Interviewer: The target is a ChrR-like cupin domain-containing protein from Actinomycetes, possibly a single domain of it: MKEEREFFPTGDIAWEVVEGIEQRVLSIDNADGTLTRLARWPAGTTSGVDVIQHDYVEEVYLFEGELTDLTLEQTFHPGDYACRPPGMPHGPYTTVNGCLMLEIRYSAR

The starting minibinder is: QSPFEKENKRYRRMILKRIVYHFQEDKDLSKGQQYLDVYLKWAKIVRALKEGDEEKMEEALEELKEEIREIFAQ

The predicted pose of the binder on its target:
């Protein structure tokens, strides 16, 4: 279970580089890997040429910048949202100017 | 699959690989954006063709193929 933590400034958490993007893990359950993070993609970031799939549920809310889905052939903007159940093919993605999103990952039941 | 759909898939894959190369390997934001703009323009024209706006959009697609050839030659 995630630890209890009331409001705090997320700026207190240093940005950590992971696979060419930056993250701030806001909360995590180390027992099952359930997590909530801020993800920041620098300008000119891409996830690669392959469509993505994973075995967890992922919810994403875009706060800043833009993100282009190369399969959908559409660019998404702040306020846009995605819910990805396990196995859903999605992406690949690129961002010209960079973007900031909230990501929530948890196991399906 | 139709010759049009085969050509469409070929162009989309070719341009997508260039987007990724210039962002990831080349680190050339300007070139990466150039290929992304072409990718999205291609997609827009193909959608218009499928919706029945054929003659004008066929001309636009052929012009875009010329632009792609020029960009790929750089």
């Amino acid at each position: 279970m995630k630890e209890e933590r009331e409001f705090f400034p997320t700026g207190d958490i240093a940005w950590e580089v992971v696979e060419g993007i930056e993250q701030r893990v806001l909360s995590i359950d180390n027992a099952d890997g359930t997590l909530t993070r801020l993800a920041r993609w620098p300008a000119g970031t891409t996830s690669g040429v392959d469509v993505i799939q994973h075995d967890y549920v992922e919810e994403v809310y875009l706060f800043e910048g833009e993100l282009t889905d190369l399969t959908l052939e559409q660019t998404f903007h702040p306020g846009d949202y995605a819910c990805r159940p396990p196995g859903m093919p999605h992406g690949p993605y690129t961002t010209v100017n960079g973007c900031l999103m909230l990501e929530i990952r948890y196991s399906a039941r | 699959q139709s010759p049009f759909e085969k050509e469409n898939k070929r162009y989309r894959r070719m341009i997508l690989k260039r987007i990724v190369y210039h962002f990831q390997e080349d680190k050339d934001l300007s070139k990466g954006q150039q290929y992304l703009d072409v990718y999205l323009k291609w997609a827009k024209i193909v959608r218009a063709l499928k919706e029945g706006d054929e003659e004008k959009m066929e001309e636009a697609l052929e012009e875009l193929k010329e632009e792609i050839r020029e960009i790929f030659a750089q």

Designer: Every structure and outcome here is a computed prediction, and none is a laboratory measurement.

Interviewer: The binder's E25, in helix 1, has no steady target contact. Is E25A predicted to bind better?

Designer: No, comparably, so the starting design remains the incumbent. Alanine makes no steady contact either, suggesting this position contributes little.

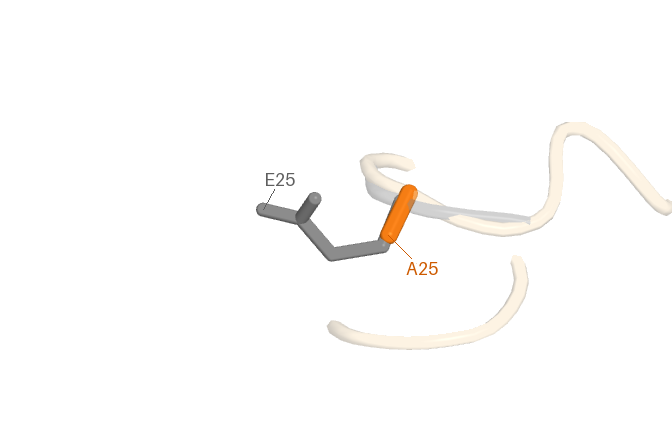
E25A, with no target residue near enough to draw; close-ups show old side chains in gray, new ones in orange and target residues in blue. The close-ups each come from a single predicted structure, whose polar contacts are dashed; the discussion ignores those that don't recur across predictions.

Interviewer: I19, also in helix 1, grazes the target's L70 and T94. Does I19V beat the incumbent?

Designer: No, it is predicted to be far poorer, with no reliable placement on the target. The shorter valine may leave a gap.

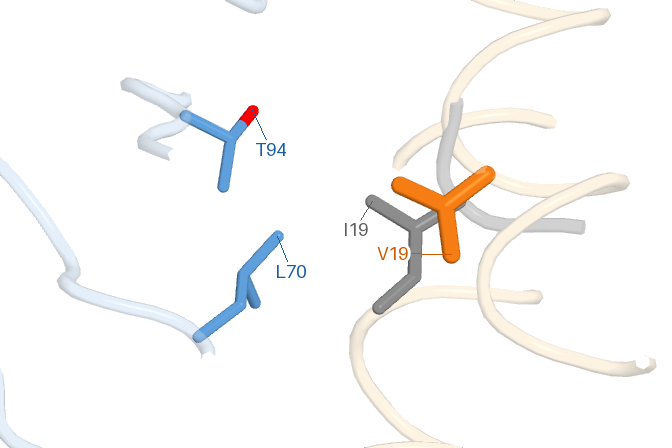
I19V beside target residues L70 and T94.

Interviewer: G32, in helix 2, lacks a steady contact. Is G32K expected to increase affinity?

Designer: Yes, an increase is expected, and this becomes the incumbent. Lysine rests against the target's G44, and binder L16 gains the target's P92, though some other contacts drop away. Replacing flexible glycine may also steady the helix.

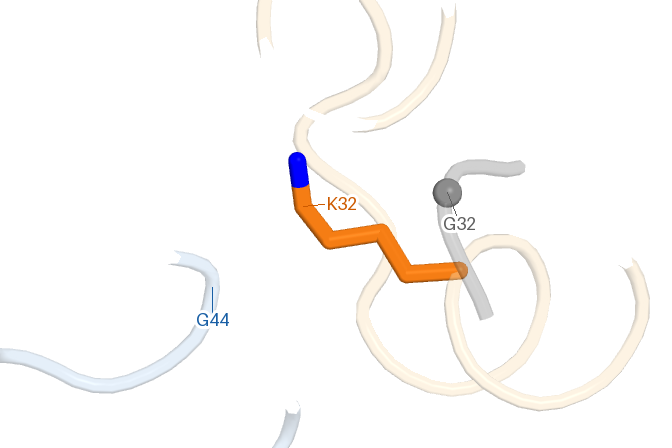
G32K beside target residue G44.

Interviewer: The binder's A43, in helix 2, sits against the target's E73. Does A43D damage the interface?

Designer: Yes, predicted binding suffers badly, and no convincing complex forms. Aspartate probably repels the negatively charged glutamate.

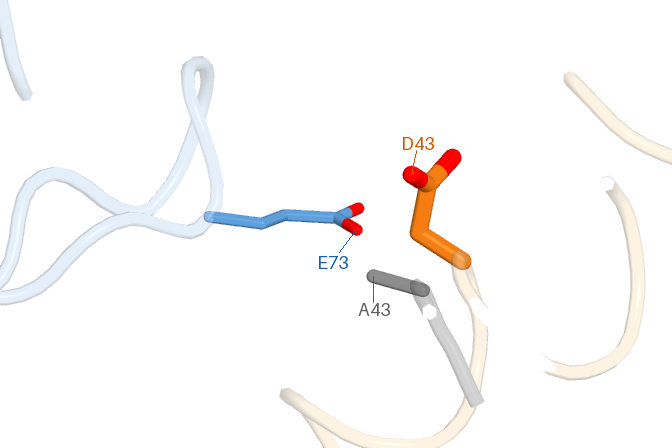
A43D beside target residue E73.

Interviewer: Q24, in helix 1, touches the target's T46. Is Q24R predicted to be the better binder?

Designer: No, it is predicted to be worse. Arginine still touches T46, so the contacts don't explain the decline.

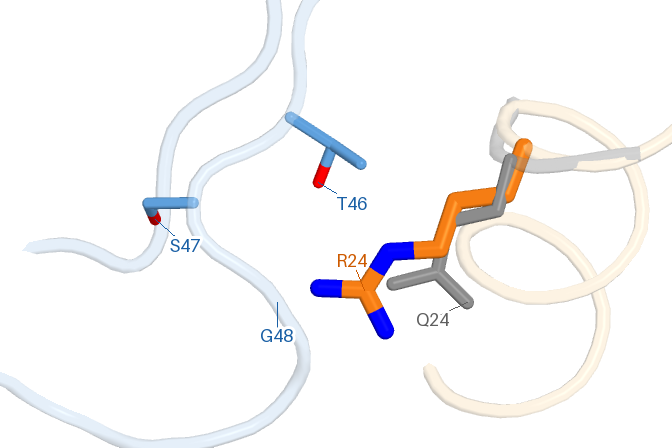
Q24R with target residues T46, S47 and G48.

Interviewer: The binder's K32 now meets the target's G44. Does K32E make a better binder than the incumbent?

Designer: No, a far poorer one is predicted, without a dependable pose. Even glycine fares better, which suggests that negative charge is unwelcome here on this acidic target.

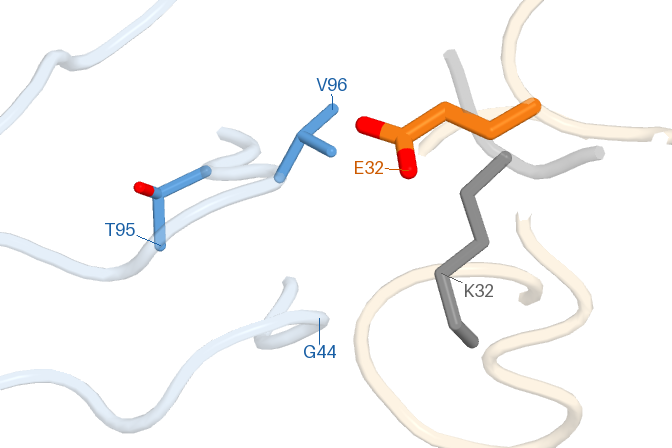
K32E laid onto the earlier design's pose, with target residues G44, T95 and V96.

Interviewer: F23, in helix 1, covers the target's G44, T46, T94 and V96. Should F23Q raise affinity?

Designer: No, a large decrease is expected, and the binder's placement becomes uncertain. Polar glutamine probably cannot replace a broad ring bridging target strands.

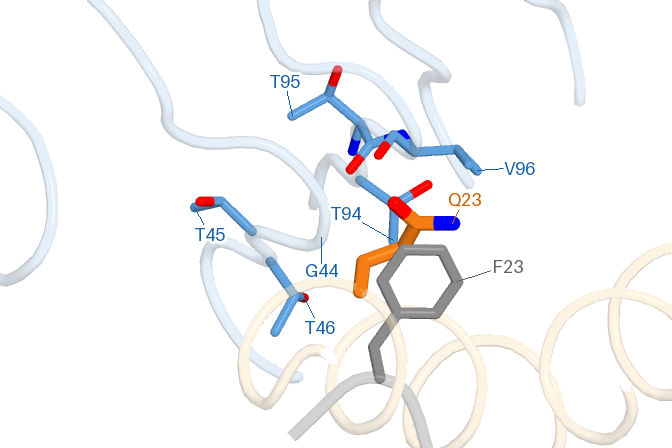
F23Q laid onto the earlier design's pose, with target residues including G44, T46, T94 and V96.

Interviewer: L29, in helix 2, contacts the target's A43. Does L29M harm the interface?

Designer: No, predicted binding benefits greatly, and the mutation is kept. Methionine holds the same contact. Binder R13 gains a salt bridge to target D50, while binder K32 and K44 reach target V96 and E73, respectively. Binder R12 loses its bridge to E73. Flexible methionine may let both helices settle differently.

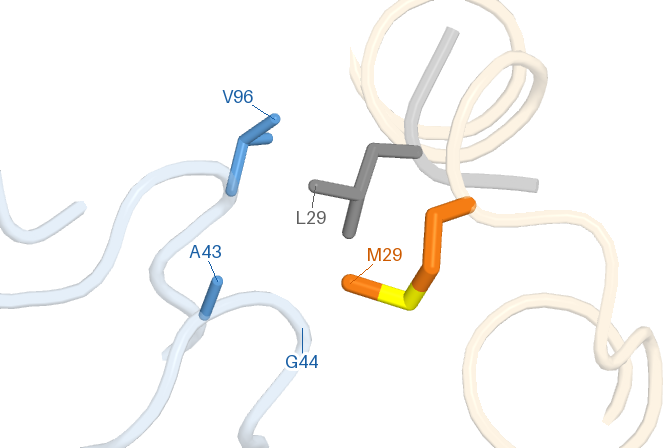
L29M with target residues A43, G44 and V96.

Interviewer: R18, in helix 1, has no lasting target contact. Is R18V predicted to bind better?

Designer: No, far worse, with no trustworthy pose. Contacts don't explain this, though valine, branched next to the backbone, may weaken the helix.

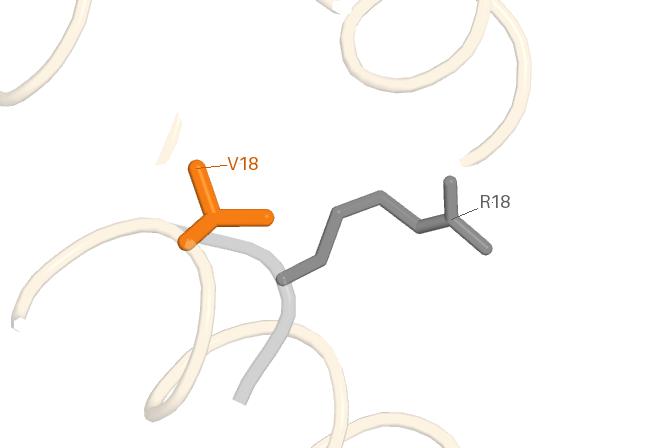
R18V laid onto the earlier design's pose, with no target residue close enough to draw.

Interviewer: Q33, in helix 2, lies against the target's V96. Does Q33I outdo the incumbent?

Designer: No, predicted binding is much poorer. Isoleucine retains V96, but binder F23 and K32 lose it, and binder L36 loses target T68. Despite gains elsewhere, the branched side chain may disturb its neighbours' fit.

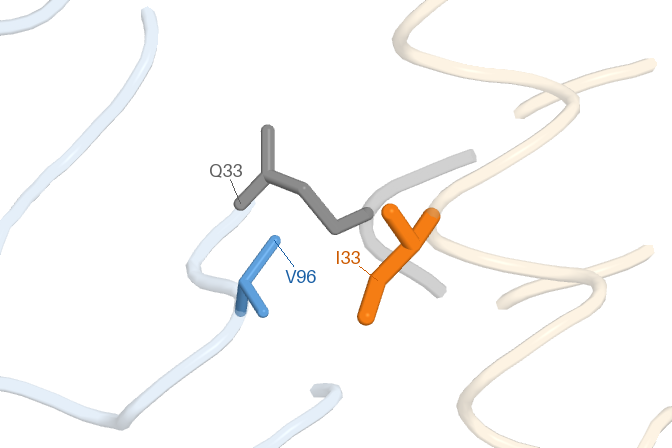
Q33I beside target residue V96.

Interviewer: At that same contact with the target's V96, is Q33V expected to increase affinity?

Designer: No, a steep drop is expected. Valine only brushes V96, and binder K32 and L36 lose the same contacts again. Both mutations suggest that branching near the backbone fits poorly here, even facing a nonpolar partner.

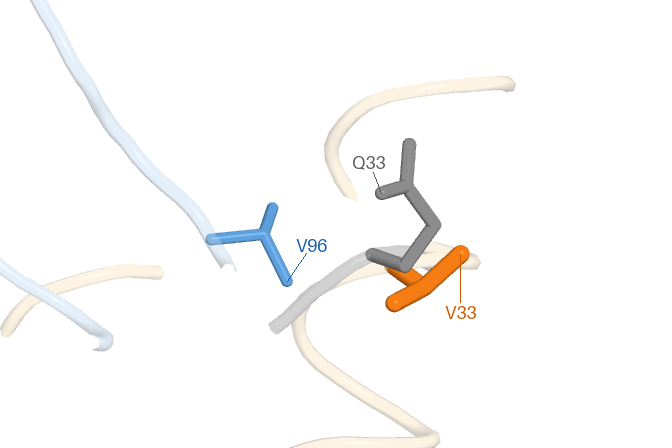
Q33V beside target residue V96.

Interviewer: The binder's K44, in helix 2, leans on the target's E73. Does K44A damage the interface?

Designer: Yes, modelled binding suffers greatly. Alanine makes no steady contact, and binder R47 loses its packing against E73. Lysine's reach and positive charge probably both matter.

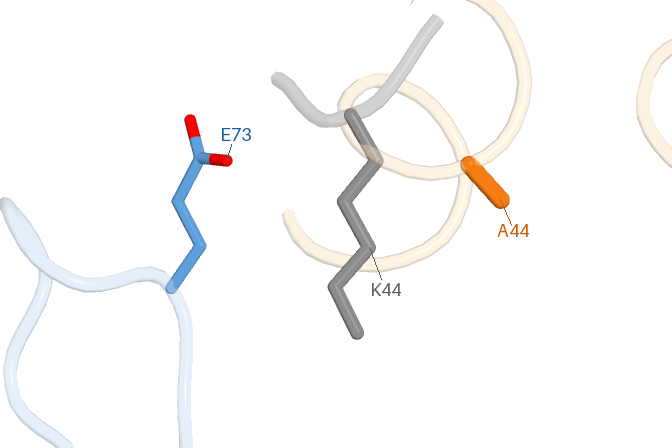
K44A beside target residue E73.

Interviewer: R13, in helix 1, forms a salt bridge with target D50 and a hydrogen bond to the backbone of target V49. Is R13M predicted to bind better?

Designer: No, comparably, so R13 stays. Methionine loses both interactions, which may be worth little because water competes for such polar groups.

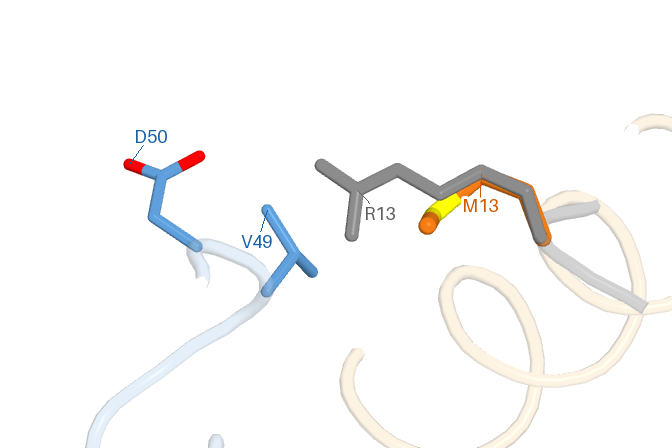
R13M with target residues V49 and D50.

Interviewer: Returning to binder K44 against the target's E73, does K44Y improve on the incumbent?

Designer: No, it is predicted to be far poorer, with no credible docked arrangement. Since small alanine and large tyrosine both fare badly, a flexible, positive side chain seems to be what counts.

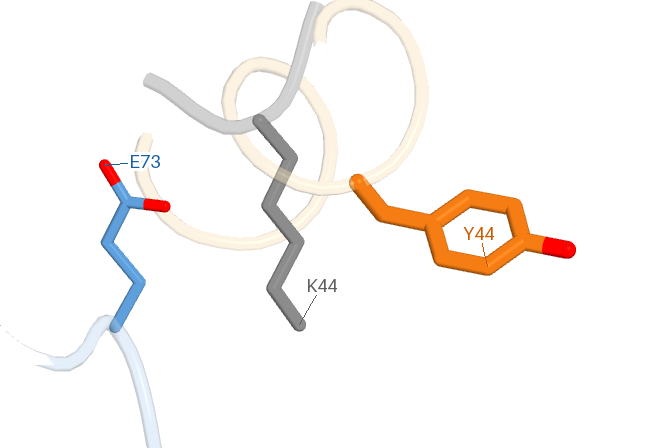
K44Y beside target residue E73.

Interviewer: R47, in helix 2, lies along the target's E73 and forms a salt bridge with it. Should R47F increase affinity?

Designer: No, a large decrease is expected. Phenylalanine hardly reaches E73, and binder F23 loses target T46. The missing charge pair is the likely cause.

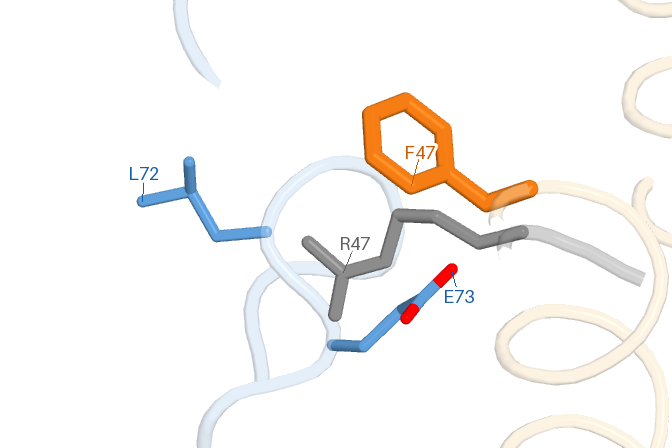
R47F with target residues L72 and E73.

Interviewer: S30, in helix 2, makes no steady target contact. Does S30K hurt the interface?

Designer: No, predicted binding holds, and the incumbent is unchanged. Lysine finds no steady partner either, so extra positive charge alone seems insufficient.

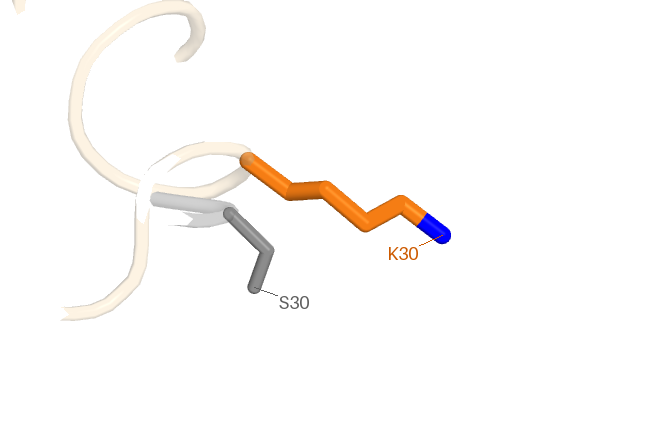
S30K, with no target residue close enough to draw.

Interviewer: In the incumbent, I19 has no steady hold on the target. Is I19F predicted to be the better binder?

Designer: Yes, it is predicted to be better and is carried forward. The ring reaches the target's L70 and T94, probably filling space isoleucine leaves open. Binder L36 gains T94 as binder F23 releases it.

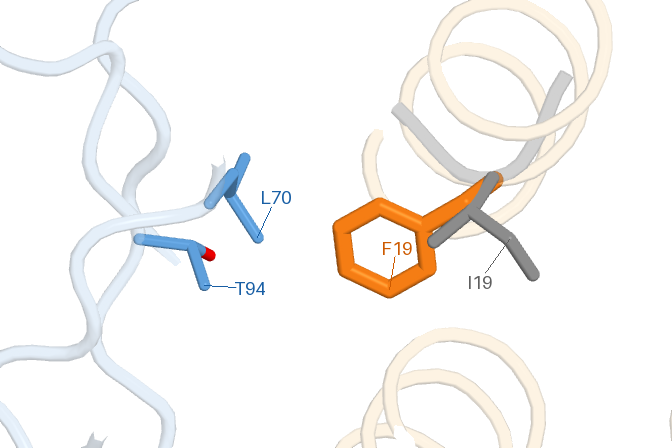
I19F with target residues L70 and T94.

Interviewer: With binder F19 against the target's L70 and T94, does F19L beat the incumbent?

Designer: No, predicted binding is far poorer. Leucine merely skims L70, and binder L36 loses target T94 and V96. Like valine and isoleucine, it seems too small to span this patch.

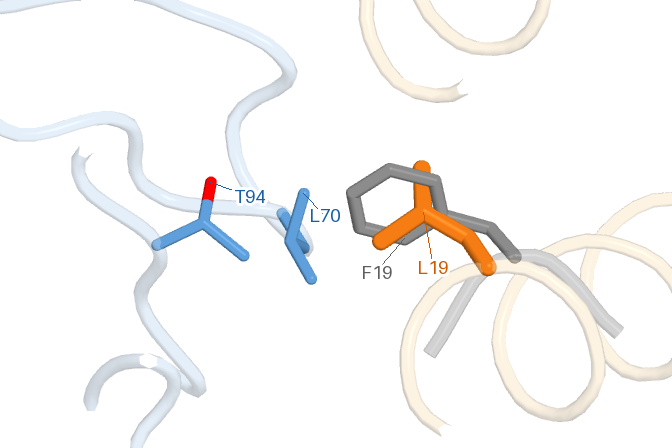
F19L with target residues L70 and T94.

Interviewer: Which design is best overall?

Designer: G32K+L29M+I19F, which has a confidently modelled interface and is predicted to bind far better than the start: QSPFEKENKRYRRMILKRFVYHFQEDKDMSKKQQYLDVYLKWAKIVRALKEGDEEKMEEALEELKEEIREIFAQ

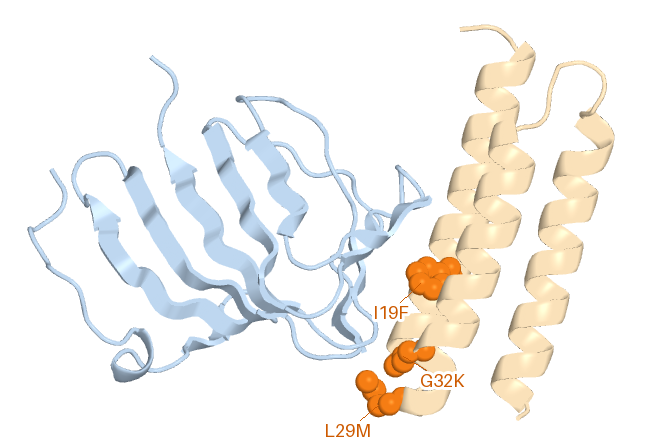
The final complex, with the target pale blue, the binder pale orange and the side chains of G32K+L29M+I19F as orange spheres.

Interviewer: What does this target want from a binder?

Designer: The predictions favor a nonpolar face on helix 1, with aromatic rings at binder positions 19 and 23. The first spans the target's L70 and T94, and the second its G44, T46 and V96. Binder L16, V20, L36, Y39 and L40 add packing, although no variant tests them.

On helix 2, they favor flexible methionine at 29 against the target's A43, and lysine at 32 by its V96. Around the target's E73, they favor long, positive side chains at binder positions 44 and 47, with small, neutral alanine at 43. The salt bridge to the target's D50 appears dispensable.

They also favor keeping the binder's Q24 and Q33, and even R18, which has no steady target contact. They weigh against acidic residues at binder positions 32 and 43, isoleucine or valine at 33, smaller side chains in place of the rings at 19 and 23, and neutral replacements at 44 or 47.